Nanobody recognition of a mixed nonpolar and charged surface on a cupin domain protein

A surface that sets nonpolar side chains beside exposed backbone and charged groups makes competing demands on a binder. The nonpolar parts call for close packing, yet every polar group stripped of water in the process needs a new partner. The target here, an (S)-ureidoglycine aminohydrolase cupin domain-containing protein from Alphaproteobacteria, offers such a surface to a nanobody (VHH). All structures and binding outcomes described below are computational estimates, and none has been measured.

Target sequence: MTLAGSLQETKRTKTSTVEDAARHGLAFTQSFVDKSQLMPAPIRPEWVLEGDPKAMCAVLARHKFGWGDACHWSCTAGKFRWHYGWDESVMFLEGEVRITDETGHVYEGKPGVTLFFPAGTSAVWEVPTYIRKLAFNQKPVPWYLHYQSRILERLKGVGHKLFG

Starting nanobody: QVQLQESGGGLVQAGGSLRLSCAASGTISSDSTMGWYRQAPGKEREFVAAIYNKREPYYADSVKGRFTISRDNAKNTVYLQMNSLKPEDTAVYYCAVLDFGSGGYSFDQYWGQGTQVTVSS

Predicted complex (target, then binder):
């Protein structure tokens, strides 16, 4: 049971706010993976190791409460260390990249390949010419919220057993 | 919660000039890109110009030398000075913001409602 059901009925009567609802992860969203909507998204200078990689990004969808997103991303030739603040799953669409994790293991990124980057880690990206990808980001749940959620789920389970 | 308000569009003769403005309500970090896109009837939306903070701006080849983008971070406002306008510049111009600084590593993207620019021959 959530307040969301009541809010969804109210939201259906305010058609002028559909775009606002989508930005907050409250409405179904259709997006096109389209280079024309990419915007410059420079890599932090302290992350750049070689060259002058020019990154671009477009946000395709947002999750409720800002806990995640889907984005379209591209980058030109260069080498950099990316630090992952959120869990990130990617699927490569175009070009190639060599990615080295913190243990030294090397992965190739090219169309059709998927990779997962845990929050709190980093990886070195080496882009010979160009790379374009979809990325799906999820903010890691703080341990205290995870613990609170597990307690609530256990209490619901106990209630079902006792009464059910 | 960022809303974008464009202004400055209108009808102008070829060779003329217009200045577009886009003010953002709410908080936008200094680690953000503000820019302009345009869409002519029956065509896909296309990139026009963007500026990351007050650093070097980016331009589409079709507008280089004619358009100038600038940004006032104190007012959360981006400007597009459009000179030597041509009929092919006729389009709805959309303001866009890509914000990297909210809540750690995340990207927030916002679009304006658009402003019509019509260049008569």
């Amino acid at each position: 049971m959530t307040l969301a059901g009541s809010l969804q009925e109210t939201k259906r009567t305010k058609t002028s706010t559909v775009e606002d609802a989508a930005r907050h992860g409250l409405a179904f969203t259709q997006s096109f993976v389209d280079k024309s909507q990419l915007m410059p998204a420079p890599i932090r200078p302290e992350w750049v190791l070689e060259g002058d990689p020019k990154a671009m990004c477009a946000v395709l969808a947002r999750h409720k409460f800002g806990w995640g997103d889907a984005c379209h991303w591209s980058c030109t030739a260069g080498k950099f260390r990316w630090h992952y603040g959120w869990d990130e799953s990617v699927m490569f669409l175009e070009g190639e990249v060599r990615i080295t994790d913190e243990t030294g293991h090397v992965y190739e990124g090219k169309p059709g390949v998927t990779l997962f980057f845990p929050a709190g880690t980093s990886a070195v990206w080496e882009v010979p010419t160009y790379i374009r990808k979809l990325a799906f980001n999820q903010k890691p749940v703080p341990w205290y919220l995870h613990y609170q959620s597990r307690i609530l789920e256990r209490l619901k389970g106990v209630g079902h057993k006792l009464f059910g | 919660q960022v809303q974008l308000q464009e202004s400055g569009g209108g009808l102008v003769q070829a060779g003329g000039s217009l200045r577009l403005s886009c003010a953002a309500s709410g908080t936008i970090s200094s680690d953000s890109t503000m820019g302009w896109y345009r869409q002519a009837p029956g065509k896909e939306r296309e990139f026009v110009a963007a500026i990351y903070n007050k650093r070097e701006p980016y331009y589409a080849d079709s507008v280089k030398g004619r358009f100038t983008i600038s940004r006032d971070n104190a007012k959360n406002t981006v400007y597009l000075q459009m000179n030597s306008l041509k009929p092919e510049d006729t389009a709805v111009y959309y303001c866009a913001v890509l914000d990297f600084g909210s809540g750690g590593y995340s990207f927030d993207q916002y679009w304006g409602q658009g402003t019509q620019v019509t260049v008569s021959s």

Residues are numbered sequentially along each chain, without an antibody numbering scheme. In the starting model, the binder's framework and all three complementarity-determining regions (CDRs) meet a target loop running through Leu38, Met39, Pro40, Ala41 and Pro42. CDR3 also reaches the target's strand residues Cys57, Val59 and Arg62, along with Arg23 in a helix and Trp86 in another loop. Each mutant carries one or two mutations in the binder and is compared with the working design, the best sequence up to that point.

1. The double mutant T33I, V97N is predicted to be very harmful. In the working design, Thr33 of CDR1 packs against the target's Pro40 and hydrogen bonds to its backbone, while Val97 of CDR3 only grazes the target's Met39. Isoleucine lacks the hydroxyl for that bond, and asparagine puts a polar amide at a nonpolar position. Either could be costly, but the mutant yields no reliable bound model and the two effects cannot be separated.

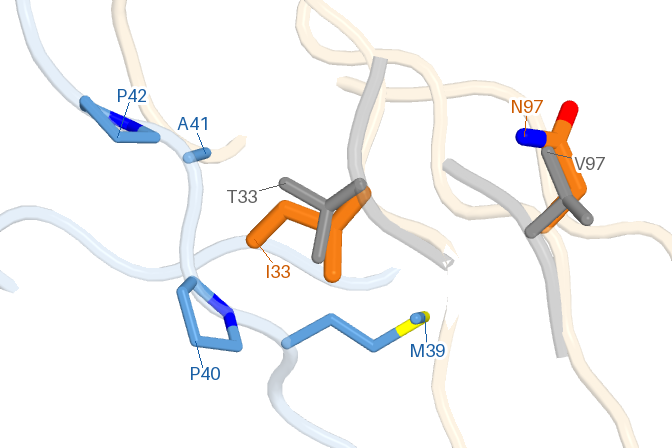
T33I and V97N laid onto the earlier design's pose near target Met39, Pro40, Ala41 and Pro42, with old side chains in gray, new ones in orange and target residues in blue. The close-ups each come from a single predicted structure, whose polar contacts are dashed; some don't hold up in repeat predictions, and the text doesn't count them.

2. G103S, in CDR3, is predicted to be harmless, with no real gain. Gly103 has no steady contact with the target, whereas Ser103 forms a hydrogen bond to the target's Arg44. That bond uses the binder's backbone, which glycine also possesses, so the added hydroxyl appears to offer little. Glycine is retained.

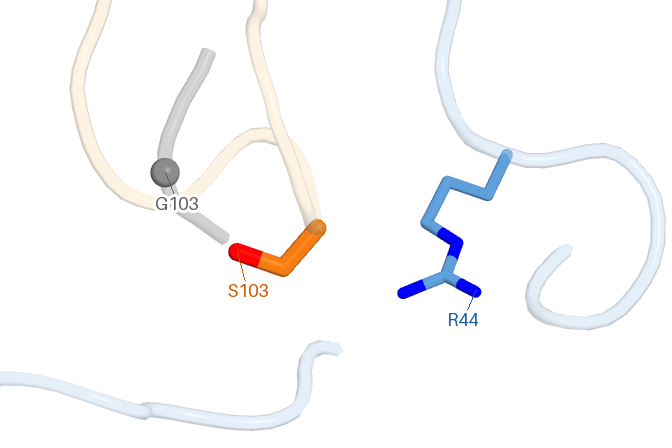
G103S beside target Arg44, with the old binder laid onto the new pose.

3. Combining Y52R with Y110W is expected to reduce affinity. Tyr52 of CDR2 lies against the target's Pro42, and Tyr110 of CDR3 against its Arg23. The first mutation trades a flat ring, well suited to proline, for a flexible cation, and the second enlarges an aromatic side chain. The mutant cannot be placed on the target with confidence, and neither mutation can be singled out as the cause.

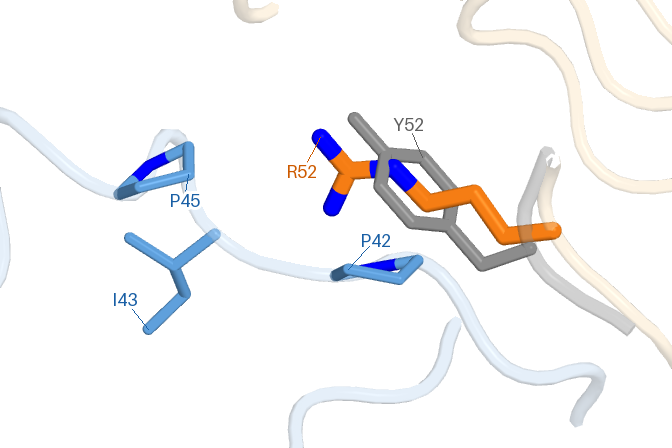
Y52R with target Pro42, Ile43 and Pro45.

4. G103N is inferior by the score. The glycine it replaces has no lasting target contact to lose, and no dependable pose emerges for the asparagine, so contacts do not explain the result. One possibility is that the larger side chain restricts the shapes available to CDR3.

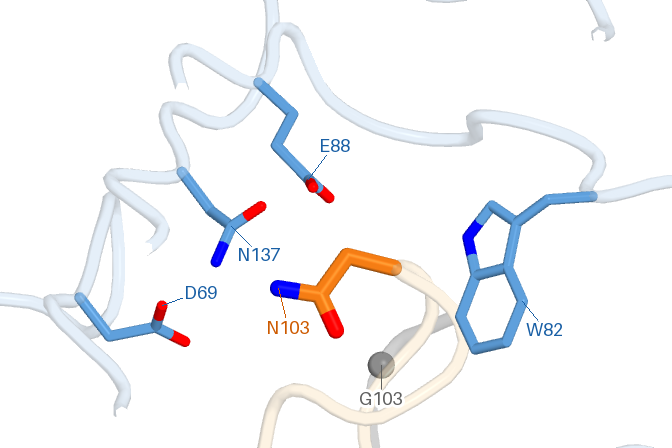
G103N laid onto the earlier design's pose, with target Asp69, Trp82, Glu88 and Asn137.

5. A third substitution at this position, G103R, is also predicted to be harmful. Again a residue with no steady contact is replaced, and the bound arrangement becomes uncertain. Since neutral asparagine and cationic arginine both fare poorly where serine is tolerated, size seems a likelier cause than charge.

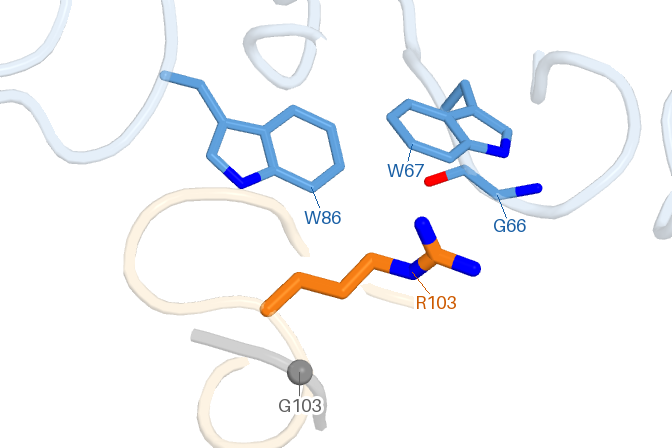
G103R laid onto the earlier design's pose, with target Gly66, Trp67 and Trp86.

6. The mutant bearing T33V and F100Q is expected to lose affinity. Valine has nearly the shape of threonine and still packs against the target's Pro40, but the hydrogen bond to that residue's backbone disappears. In CDR3, Phe100 covers the target's Ala41 and Pro42, which Gln100 scarcely reaches. The binder's framework picks up contacts, Tyr37 with target Leu38 and Met39, and Phe47 with target Pro40, but these apparently do not compensate. The lost hydrogen bond and the lost aromatic packing may both contribute.

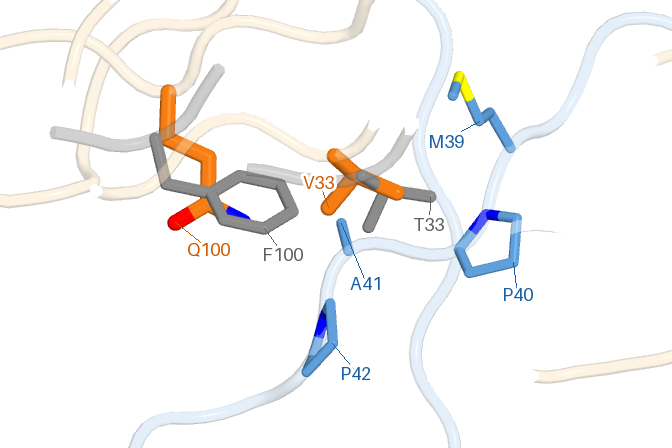
T33V and F100Q with target Met39, Pro40, Ala41 and Pro42.

7. Y58I is far inferior by the score. Tyr58 of CDR2 packs against the target's Pro40, and with isoleucine in its place no credible pose is found. Both side chains are largely hydrophobic, so this single mutation suggests that shape matters. An aromatic face can lie along a proline ring in a way that a shorter, branched side chain cannot.

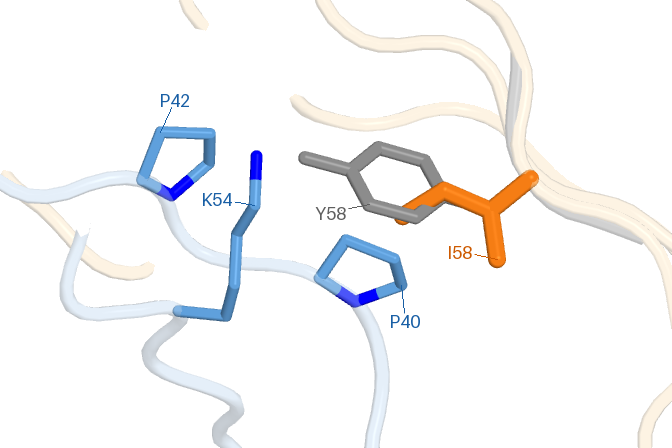
Y58I laid onto the earlier design's pose, with target Pro40, Pro42 and Lys54.

8. S102R, in CDR3, is predicted to be helpful and becomes the working design. Neither the serine nor the arginine contacts the target consistently, and the differences appear elsewhere. The binder's Ser106 gains a hydrogen bond to target Arg62, and its Gln109 gains one to the backbone of target Gln37. Packing against Gln37 passes from the binder's Tyr37 to its Trp111, and the binder's Glu44 no longer sits near the like-charged Asp34 of the target. The benefit may come from a small reseating of the nanobody, although the contacts do not show how arginine would cause it.

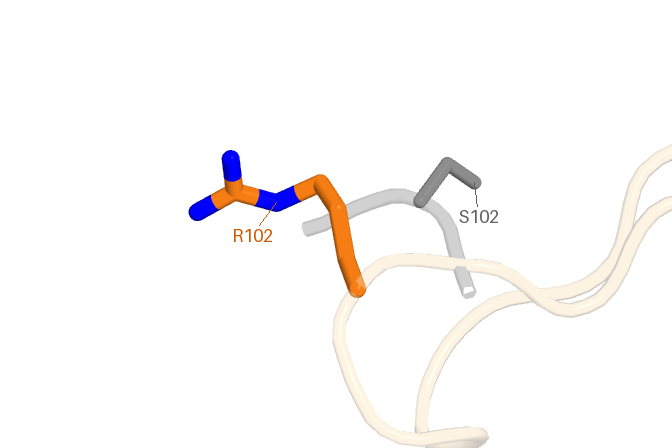
S102R, with no target residue close enough to be drawn.

9. Together, P57T and S106D are expected to enhance affinity, and both are carried forward. Position 57 of the binder, in CDR2, has no steady target contact as either proline or threonine. Ser106 hydrogen bonds to target Arg62 and packs against target Trp86, while Asp106 gives up that packing and forms a salt bridge with Arg62. Nearby, the binder's Asp108 gains a salt bridge to target Arg23 and packing against Arg62, and the backbone of its Gln109 now bonds to Arg23. Two carboxylates thus face two target arginines. This complementarity is the more evident explanation, but neither mutation is tested alone.

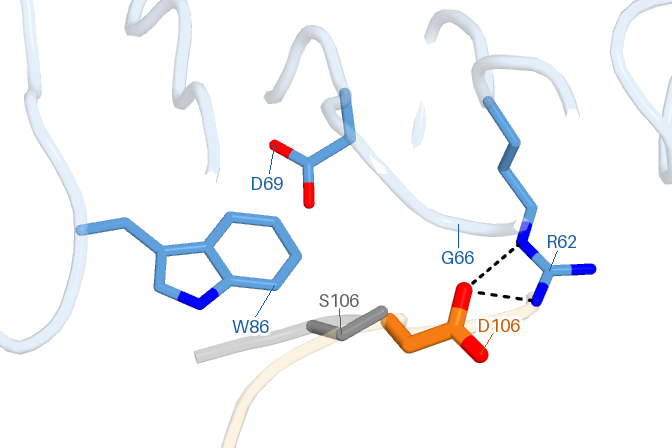
S106D with target Arg62, Gly66, Asp69 and Trp86.

10. G103A is predicted to be harmful to this updated design. Gly103 now brushes the target's Arg44, and Ala103 makes a backbone hydrogen bond to it. However, the binder's Asp108 loses its salt bridge to target Arg23 and its packing against Arg62, and the backbone bond from Gln109 to Arg23 also goes. Even a methyl group seems able to shift CDR3, gaining a local bond at the expense of more valuable ones further along the loop.

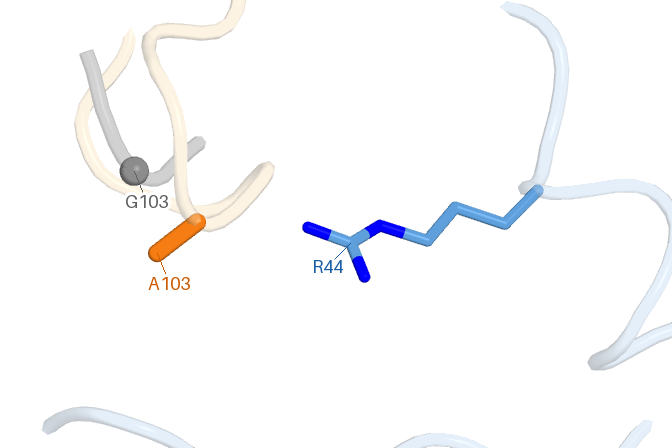
G103A beside target Arg44.

11. When G103S is introduced into the current working design, it is inferior by the score. Serine, like glycine, makes only glancing contact with target Arg44, while the links from the binder's Asp108 and Gln109 to target Arg23 are again lost. The same mutation is neutral in mutant 2, before those links have formed. Tolerance of a side chain here therefore appears to depend on what the rest of CDR3 is doing.

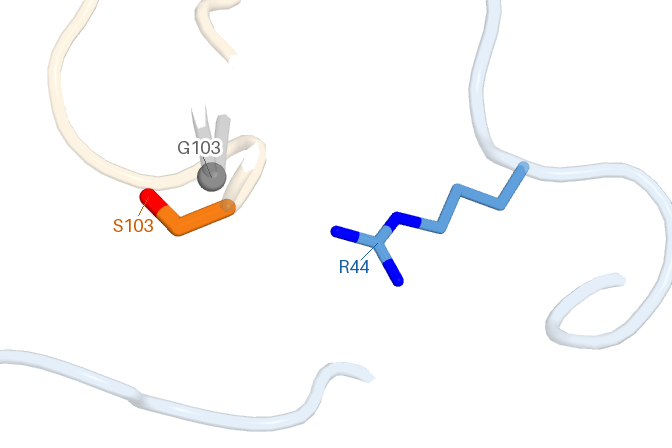
G103S beside target Arg44.

12. Y58F is expected to leave affinity essentially unchanged, and tyrosine stays. Phenylalanine packs against the target's Pro40 just as tyrosine does. Set beside the isoleucine of mutant 7, this result suggests that the aromatic ring does the work and that the hydroxyl is dispensable.

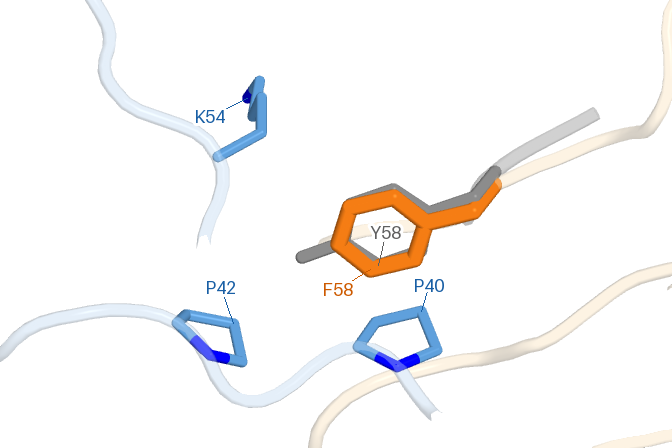
Y58F with target Pro40, Pro42 and Lys54.

13. A sharp reduction in affinity is expected for Y52M. The mutation removes the ring that rests on the target's Pro42, and no trustworthy complex is obtained. Methionine is nonpolar but flexible and lacks a broad face. The arginine in mutant 3 also lacks a ring, so both results fit a preference for an aromatic residue, though only this one isolates the position.

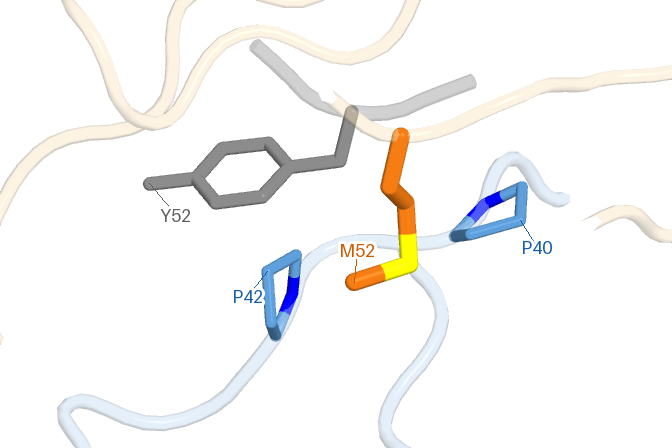
Y52M with target Pro40 and Pro42.

14. The pair F100L and Q109I is predicted to be highly harmful. In the working design, Phe100 packs against target Ala41 and Pro42. Gln109 packs against target Met39, Ala58 and Val59, hydrogen bonds to the backbone of Gln37 and Val59, and engages Arg23 through its own backbone. Leucine offers less flat surface than phenylalanine, and isoleucine cannot replace the bonds made by a side-chain amide. The mutant has no well-defined pose, and the loss cannot be apportioned between the two.

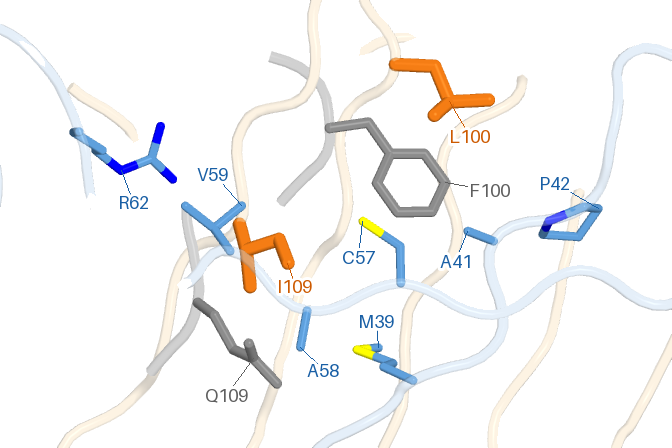
Q109I and F100L with target Met39, Ala41, Pro42, Cys57, Ala58, Val59 and Arg62.

15. F107P is superior by the score and is adopted. Phe107 packs against the target's Cys57, whereas Pro107 packs against its Val59 and Asp69, and both keep a backbone hydrogen bond to its Arg62. The binder's Phe47 also gains contact with target Pro40. Proline restricts backbone rotation, so it may hold the flanking Asp106 and Asp108 toward their arginine partners, and its compact ring may simply fit this spot better.

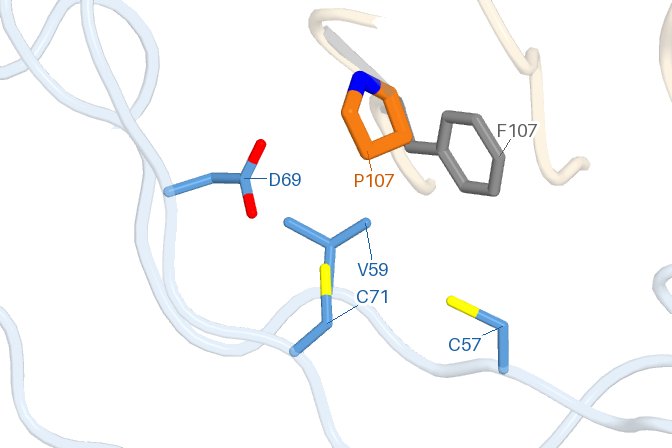
F107P with target Cys57, Val59, Asp69 and Cys71.

The best design overall carries P57T, S102R, S106D and F107P. It is far superior to the starting nanobody by the score, and its interface is predicted with confidence.

Final nanobody: QVQLQESGGGLVQAGGSLRLSCAASGTISSDSTMGWYRQAPGKEREFVAAIYNKRETYYADSVKGRFTISRDNAKNTVYLQMNSLKPEDTAVYYCAVLDFGRGGYDPDQYWGQGTQVTVSS

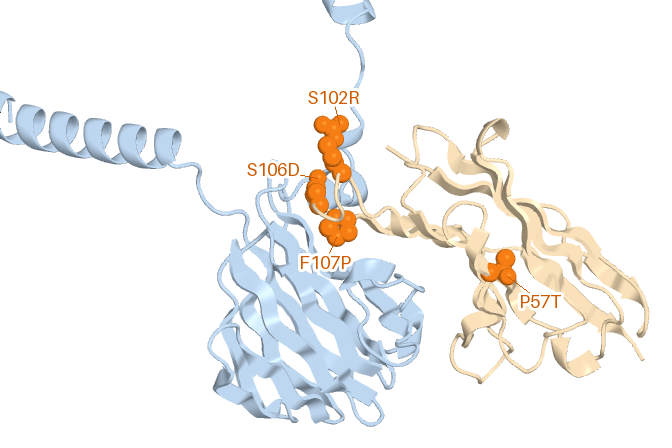
The whole final complex, with the target in pale blue, the binder in pale orange and the side chains that differ from the start as orange spheres.

For this target, the predictions favor close, largely aromatic cover of the loop from Met39 to Pro42. Binder position 58 accepts tyrosine or phenylalanine against Pro40, and position 52 prefers tyrosine against Pro42. Phe100 also seems worth keeping, though it is changed only in double mutants. The binder's Ala96 and Leu98 pack against Met39, while its Thr33, Tyr37 and Gln109 supply hydrogen bonds to exposed target backbone. At the target's Arg23 and Arg62, the favored arrangement is Asp106 and Asp108 with a proline between them. Earlier in CDR3, Arg102 helps for reasons that remain unclear, and position 103 is best left as glycine, whose backbone reaches target Arg44 in the final model. The predictions argue against nonaromatic side chains at 52 and 58, against any side chain at 103 once the Arg23 contacts have formed and, more tentatively, against nonpolar replacements for Thr33 or Gln109.